# Substitutions in a minibinder against a DUF2255 family protein

The target was a DUF2255 family protein from Aeromicrobium.

Target sequence: MSSENTTLVDEAGRSDEVTISGVGQPPDQVPIWIVKSGNDLYVRSYRGPTGRWYRRVREAGQAMLGIGGRQLEVRVEPVGDHDQAAINAAYVHKYGHYGPAYIGPMTSEDVVSTTLRLVPQ

Starting binder sequence: SEAVLREFFEYRELLSHRVAEEYHSLSEEEREELFRRKRARMVRKFRAKGVPDQLIEEEWELVELEVENN

Predicted structure:
């Protein structure tokens, strides 16, 4: 992973939100919450499995992240159950200040099932 | 807060109905402008009340879907 990609991953982990769009498509400018856990980035669909952006990127297997005006192409991988505890903790740590009405849904079973690992390319 | 979220979901539901009333009689260009204005107003209103942008955008997607399907 390039040093530029490492810098962008760290910036995404500290940013309140980033944007996600399809590679090679006009930017959707869909704002999303994002967390860093270990050296990897993760996103979830607030609407669960029916979220439009989620279904598009899940099907494509790739996406473009917008991070502070920069772009990062990523591969998209669904996450299995056993990694979810650390990712949940990362969401609570980063976004818990919004309060339980906002962070609660983001750690609910339907939303957790949409967790995607984003791998820089 | 729960009260802001309740207001937000009620606003979105009513907005879907109001937009649907005029949407289908408009040209494609007029529909795009209608969506742009209504989305911008919803975003500004609820961002100011502390609703995260991801929630606002994912609910806006529902407005588009419901209006286009009705």
């Amino acid at each position: 992973m390039s040093s530029e990609n490492t810098t962008l991953v760290d910036e995404a982990g500290r940013s309140d939100e980033v944007t996600i769009s399809g590679v090679g498509q006009p930017p959707d400018q869909v704002p999303i919450w994002i967390v860093k856990s270990g050296n990897d980035l993760y996103v979830r669909s607030y609407r669960g499995p029916t979220g439009r952006w989620y279904r598009r990127v899940r099907e494509a297997g790739q996406a473009m992240l917008g991070i502070g005006g920069r772009q990062l192409e990523v591969r998209v991988e669904p996450v299995g159950d056993h990694d979810q505890a650390a990712i949940n903790a990362a969401y609570v740590h980063k976004y818990g200040h919004y309060g339980p009405a906002y962070i609660g849904p983001m750690t609910s079973e339907d939303v957790v099932s949409t967790t995607l690992r984003l791998v820089p390319q | 807060s729960e009260a802001v979220l309740r207001e937000f979901f009620e606003y979105r539901e009513l907005l879907s109905h109001r937009v649907a009333e005029e949407y289908h009689s408009l040209s494609e260009e007029e529909r795009e402008e209608l969506f742009r204005r209504k989305r911008a107003r919803m975003v500004r209103k609820f961002r100011a009340k502390g609703v995260p942008d991801q929630l606002i955008e994912e609910e806006w997607e529902l407005v588009e879907l419901e209006v286009e399907n009705n």

Every structure and binding outcome here was predicted by computation, and none was measured.

## Trial 1: Asp53Ser

Under Asp53Ser, predicted binding to the target improved. Asp53, in the binder's third helix, had placed its negative charge near the target's Glu17. Serine hydrogen-bonded to that glutamate and kept the contact with the target's Pro31, so the gain probably came from turning repulsion into attraction. The binder's Glu59 also reached the target's Tyr46, and its Glu61 formed a salt bridge with the target's Arg47. This variant became the working design.

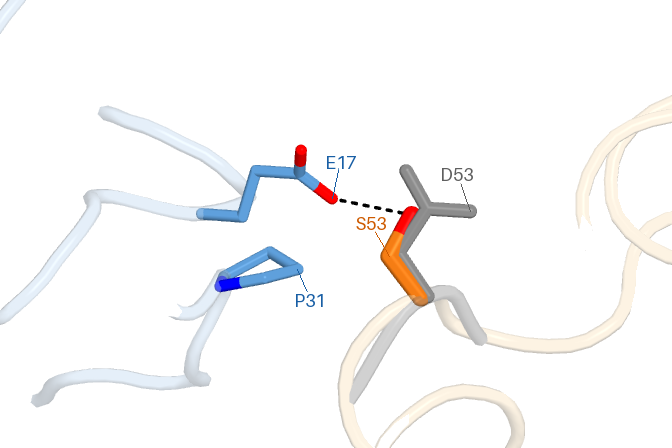
Asp53Ser beside the target's Glu17 and Pro31, with the old side chain in gray, the new one in orange and target residues in blue. Here and below, any dashes link polar atoms that lie close in one sampled model; the discussion ignores those that don't recur across predictions.

## Trial 2: Ser53Lys

In the Ser53Lys variant, the binder's predicted hold on the target was far weaker, and no reliable complex emerged. Lysine might seem a natural partner for the target's Glu17, but its long side chain may not have fitted where serine sat against the target's Pro31. Ser53 stayed.

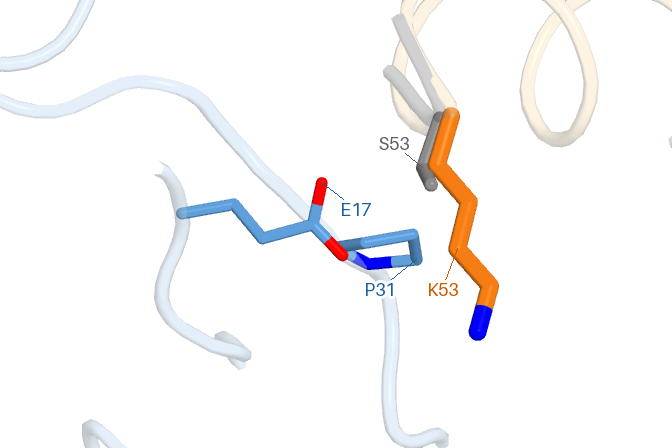
Ser53Lys with the target's Glu17 and Pro31.

## Trial 3: Glu61Ala

Of the working design and the Glu61Ala variant, the working design was predicted to bind far better. Glu61, further along the third helix, had paired with the target's Arg47 and hydrogen-bonded to the backbone of the target's Arg52. Alanine can do neither, which may explain why the variant could not be placed with confidence.

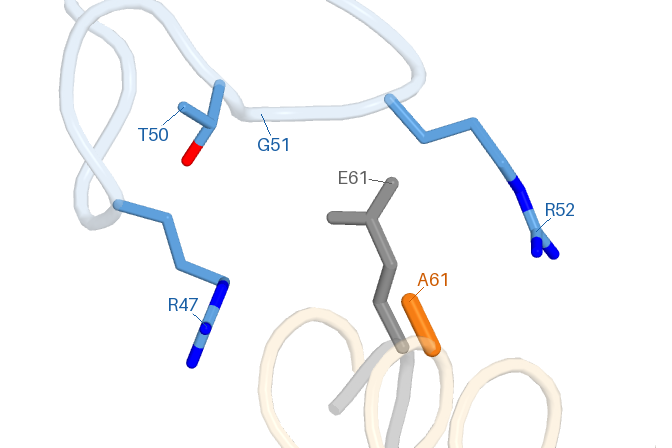
Glu61Ala with the target's Arg47, Thr50, Gly51 and Arg52.

## Trial 4: Leu55Phe

Predicted binding improved with Leu55Phe. Leucine, in the third helix, had rested against the target's Tyr46 and Tyr102. Phenylalanine kept those neighbours and also reached the target's Trp33 and Met106, suggesting that its broad ring filled this largely aromatic patch more fully. The binder's Glu59 gained a hydrogen bond to the target's Tyr46, while its Glu58 lost touch with the target's Ser45. Phe55 joined Ser53 in the working design.

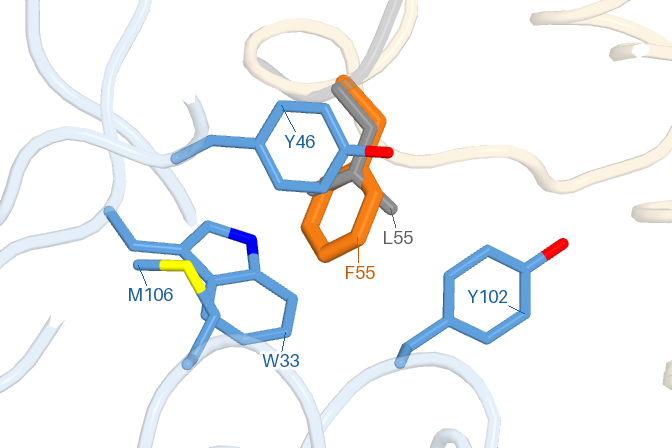
Leu55Phe among the target's Trp33, Tyr46, Tyr102 and Met106.

## Trial 5: Glu58His

With Glu58His, the modelled hold on the target was weaker. From the third helix, Glu58 had hydrogen-bonded to the target's Trp53 and to the backbone of its Tyr46 and Arg47. Histidine touched the same residues without those bonds, and the binder's Gln54 lost its bond to the backbone of the target's Arg44. A carboxylate can accept hydrogen bonds from several directions, which the ring apparently could not match. Glu58 was kept.

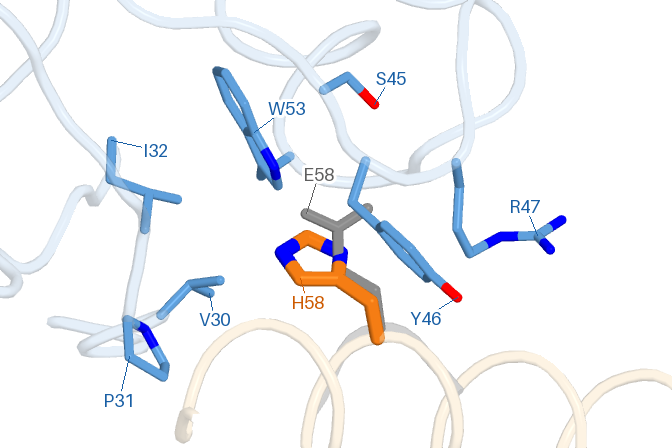
Glu58His with the target's Ser45, Tyr46, Arg47 and Trp53.

## Trial 6: Glu61Trp

Between the working design and Glu61Trp, the prediction strongly favored the working design. Tryptophan lay against the target's Arg52 but lost both the bond to its backbone and the salt bridge to the target's Arg47. The binder's Glu59 took up that arginine, but its Gln54 and Glu58 each lost hydrogen bonding to the target's backbone. Bulk seemed a poor replacement for charge.

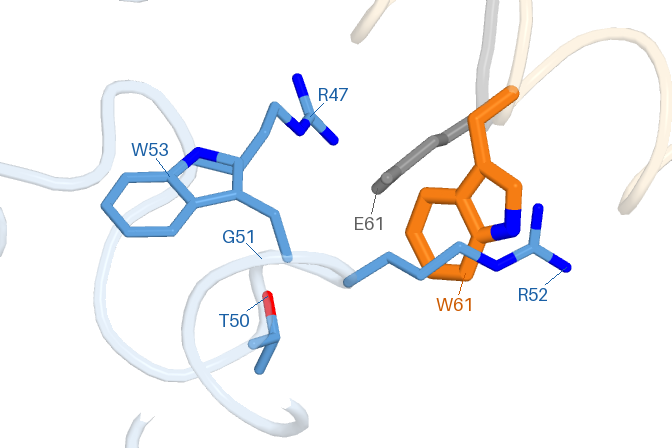
Glu61Trp near the target's Arg47, Arg52 and Trp53.

## Trial 7: Gln54Ile

Computed binding was severely impaired under Gln54Ile. Gln54, early in the third helix, had nestled against the target's Ile32 and Tyr46 and hydrogen-bonded to the backbone of its Trp33 and Arg44. Isoleucine touched the target's Pro31, Ile32 and Trp33, but missed Tyr46 and made no such bonds. The binder's Ser53, Phe55 and Glu58 lost interactions too. Branching next to the backbone may have given the side chain the wrong shape, and it was discarded.

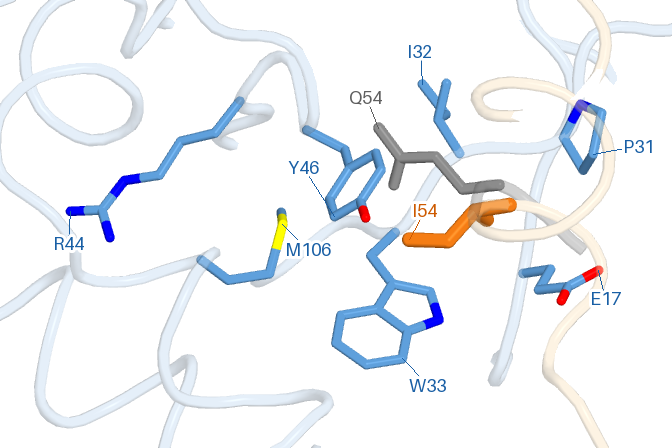
Gln54Ile with the target's Pro31, Ile32, Trp33, Arg44 and Tyr46.

## Trial 8: Gln54Leu

In the Gln54Leu variant, the predicted hold was essentially unchanged. Leucine also gave up glutamine's hydrogen bonds, but unlike isoleucine it still reached the target's Tyr46, along with Ile32 and Trp33. The binder's Phe55 slipped off the target's Met106, and its Glu58 traded bonds to the target's backbone for a salt bridge with the target's Arg47. A well-shaped nonpolar side chain could apparently compensate for the missing bonds. With no clear gain, Gln54 remained.

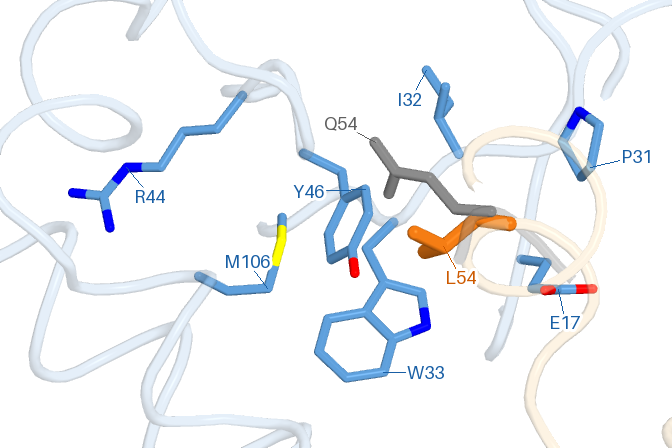
Gln54Leu with the target's Ile32, Trp33, Tyr46 and Met106.

## Trial 9: Pro52Gly

Of the Pro52Gly variant and the working design, the latter was by far the better predicted binder. Pro52, in the loop before the third helix, had leaned on the target's Trp33, Tyr98 and Tyr102. With glycine, no dependable binding arrangement was found. Removing the ring probably cost both the aromatic contacts and the stiffness of the loop.

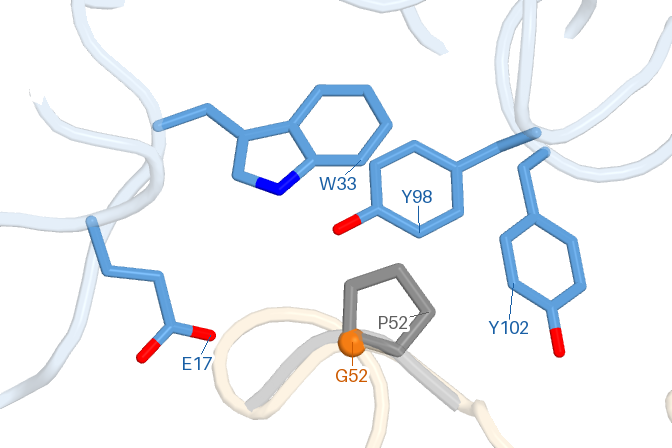
Pro52Gly beside the target's Trp33, Tyr98 and Tyr102.

## Trial 10: Glu58Leu

Binding was predicted to suffer greatly under Glu58Leu. Leucine stayed against the target's Tyr46 and Arg47, but lost glutamate's hydrogen bonds and all contact with the target's Trp53. The binder's Gln54 also let go of the target's Tyr46 and Arg44. As with histidine, occupying the space seemed insufficient where the target offered hydrogen-bond donors, and Glu58 stayed.

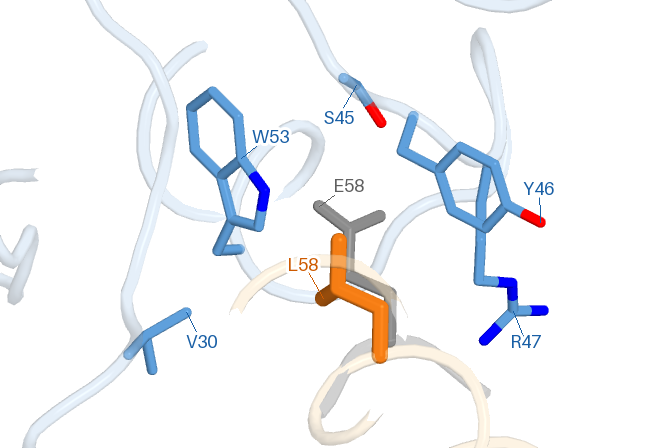
Glu58Leu with the target's Tyr46, Arg47 and Trp53.

## Trial 11: Ser1Ala

The Ser1Ala variant was predicted to hold the target about as firmly as before. Serine, at the binder's N terminus, had only grazed the target's Tyr102, whereas alanine settled against it. So small a contact at the end of a chain probably counted for little, and the substitution was not adopted.

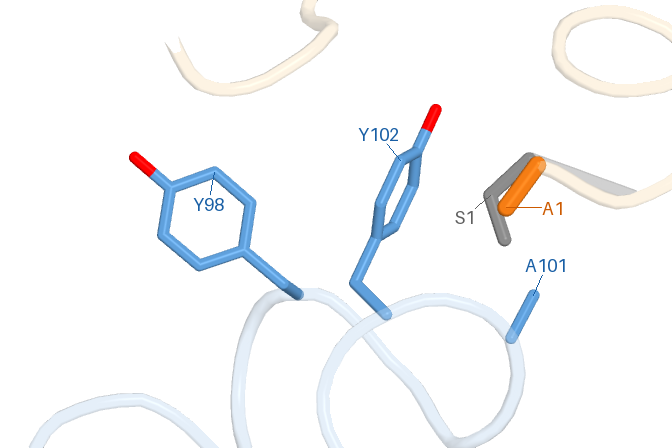
Ser1Ala near the target's Tyr98, Ala101 and Tyr102.

## Trial 12: Gln54Ala

Set against Gln54Ala, the working design was expected to bind much better. Alanine still touched the target's Ile32, and the binder's backbone at positions 53 and 54 now hydrogen-bonded to the target's Glu17. However, glutamine's links to the target's Trp33, Arg44 and Tyr46 vanished, and the binder's Glu58 lost its bonds to the target's backbone. A methyl group was probably too short to seat the helix properly.

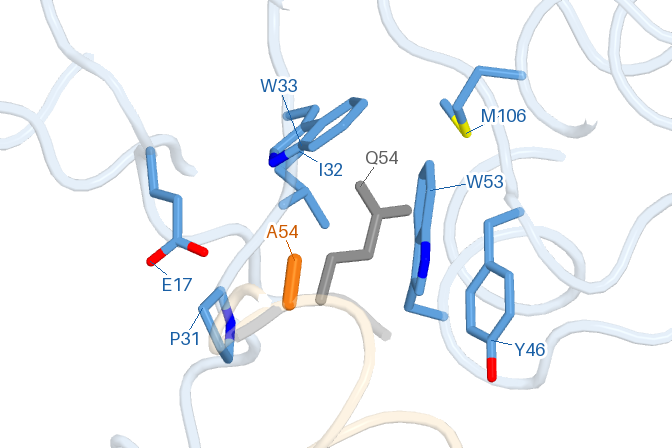
Gln54Ala with the target's Glu17, Ile32, Trp33 and Tyr46.

## Trial 13: Gln54Arg

Predicted binding fell sharply under Gln54Arg, and the model gave no trustworthy placement. Arginine may have been too long for glutamine's niche, and its positive charge unwelcome near the target's Arg44. Taken together, the variants suggested that this position needed a medium-sized, uncharged side chain able to reach the target's Tyr46. Gln54 was retained.

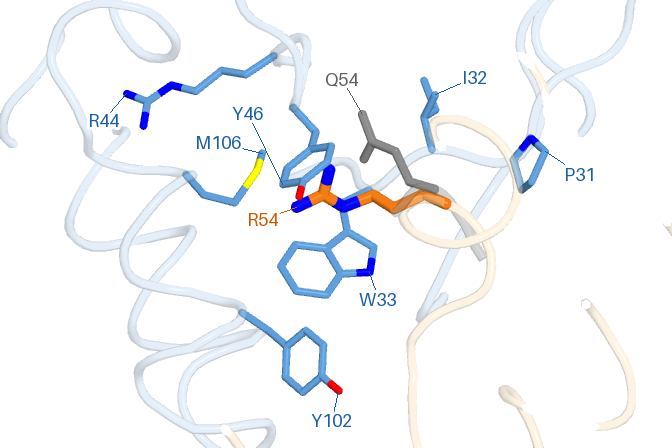
Gln54Arg with the target's Ile32, Trp33, Arg44 and Tyr46.

## Trial 14: Glu61Leu

In the Glu61Leu variant, the computed grip on the target was much weaker. Where glutamate had engaged the target's Arg47 and Arg52, leucine made no lasting contact. The binder's Glu58 picked up a salt bridge to the target's Arg47, but it and the binder's Gln54 lost bonds to the target's backbone. A nonpolar group seemed to offer little to this positively charged loop and helix, and it was dropped.

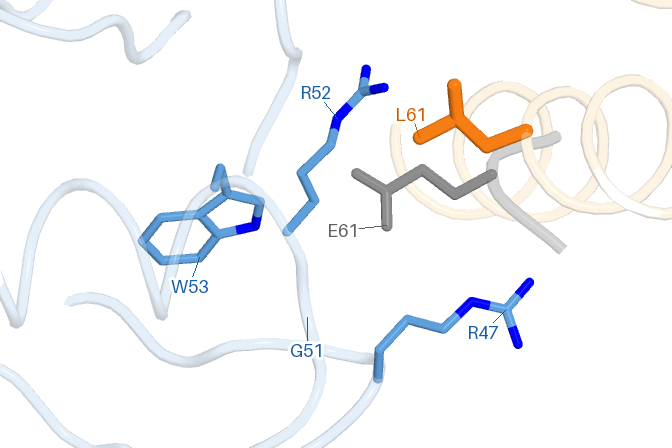
Glu61Leu near the target's Arg47, Gly51 and Arg52.

## Trial 15: Leu5Arg

Of the working design and Leu5Arg, the better predicted binder was the working design. Leu5, in the binder's first helix, had sat against the target's Ala101 and Tyr102. Arginine touched the same residues, so the contacts did not explain the decline. A long, charged side chain may be a poor match for this small, mostly nonpolar surface.

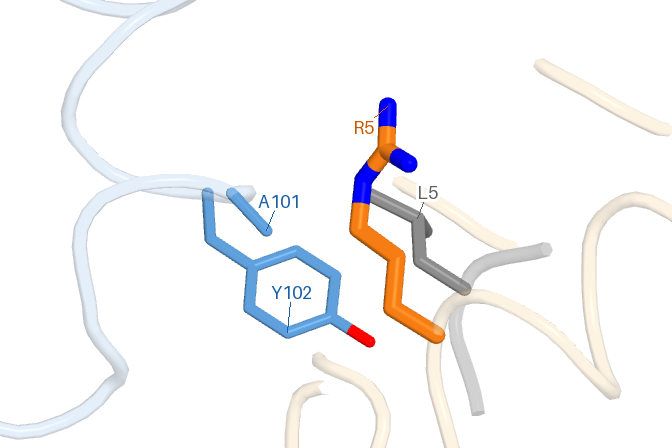
Leu5Arg against the target's Ala101 and Tyr102.

## Trial 16: Leu5Val

Under Leu5Val, modelled binding improved. Valine met the target's Ala101 and Tyr102 just as leucine had, so again the contacts gave no explanation. One possibility, consistent with the arginine result, is that a compact nonpolar side chain sat more comfortably on this surface. Val5 entered the working design.

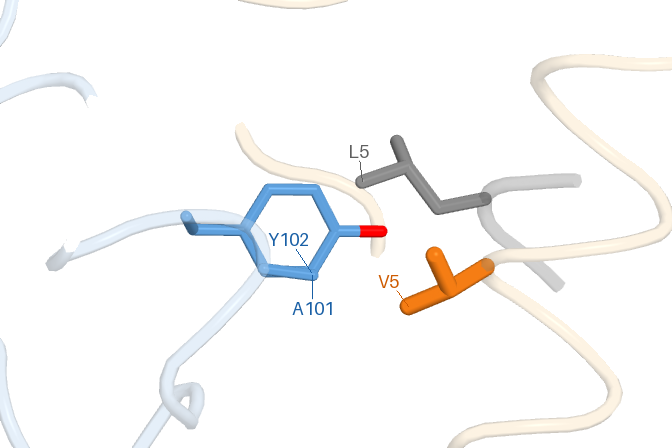
Leu5Val against the target's Ala101 and Tyr102.

## Trial 17: Glu61Gln

With Glu61Gln, the binder's predicted hold was weaker. In the working design, Glu61 by now formed salt bridges with the target's Arg47 and Arg52 alike. Glutamine, similar in shape but neutral, only rested against Arg52, without the bridges or the backbone hydrogen bond. The binder's Gln54 also lost contact with the target's Tyr46. The decline was milder than those seen with alanine, tryptophan and leucine, suggesting that a similar polar shape helped but could not replace the charge. Glu61 stayed.

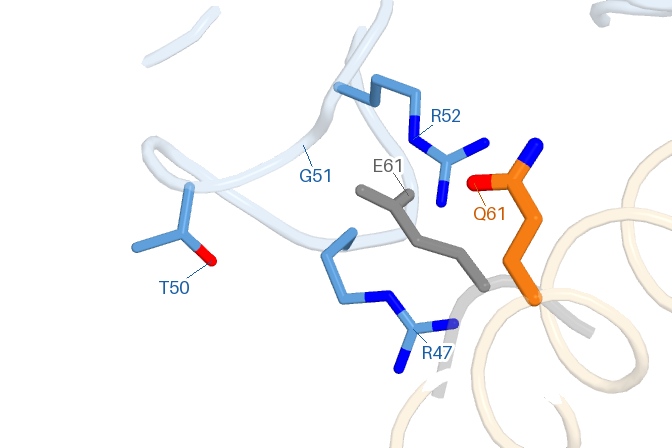
Glu61Gln with the target's Arg47, Thr50, Gly51 and Arg52.

## Trial 18: Glu28Pro

Between the working design and Glu28Pro, neither was clearly the better predicted binder. Position 28, in the binder's second helix, made no persistent contact with the target as either residue, which probably explains the indifference. The substitution was not carried forward.

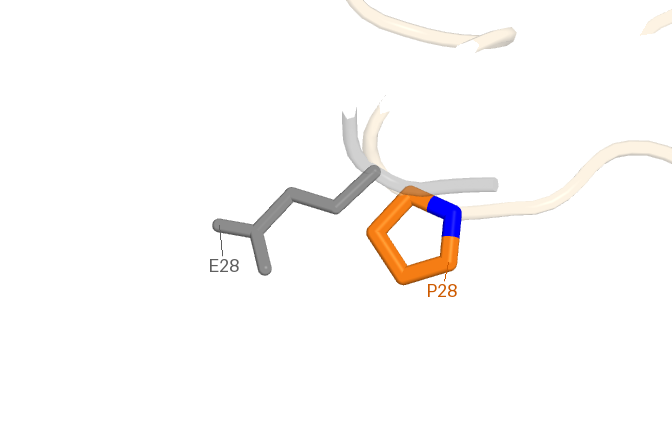
Glu28Pro, with no target residue near enough to be drawn.

## The resulting design

The best design overall was Leu5Val + Asp53Ser + Leu55Phe. It was predicted to bind far better than the starting design, with a confidently modelled interface.

Final binder sequence: SEAVVREFFEYRELLSHRVAEEYHSLSEEEREELFRRKRARMVRKFRAKGVPSQFIEEEWELVELEVENN

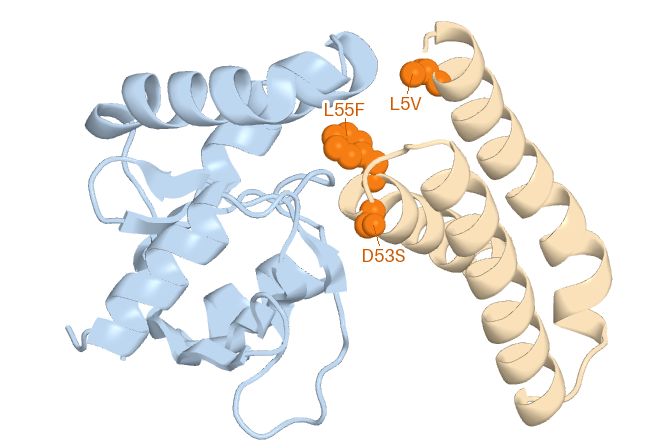
The final complex, with the target in pale blue, the binder in pale orange and the side chains changed by Leu5Val + Asp53Ser + Leu55Phe as orange spheres.

## What this target wants from a binder

The predictions favored an interface carried by the binder's third helix and the loop before it. Against the target's aromatic patch around Trp33 and Tyr102, they favored rings: proline at binder position 52 and phenylalanine at 55. At binder position 5, compact valine did best against the target's Ala101 and Tyr102. Position 53 suited a small, neutral hydrogen-bond donor facing the target's Glu17. Position 54 suited glutamine or leucine, both able to reach the target's Tyr46.

Further along the helix, the predictions favored glutamate at binder position 58, for hydrogen bonds to the target's Trp53 and the backbone of its Tyr46 and Arg47, and at position 61, for salt bridges to the target's Arg47 and Arg52. The binder's Glu59 and Glu64 added links to the target's Tyr46 and Arg52, respectively, but were never varied.

The predictions argued against glycine at binder position 52, aspartate or lysine at 53, alanine, isoleucine or arginine at 54, and arginine at 5. They also disfavored every replacement tried for the binder's Glu58 and Glu61, most strongly the nonpolar ones.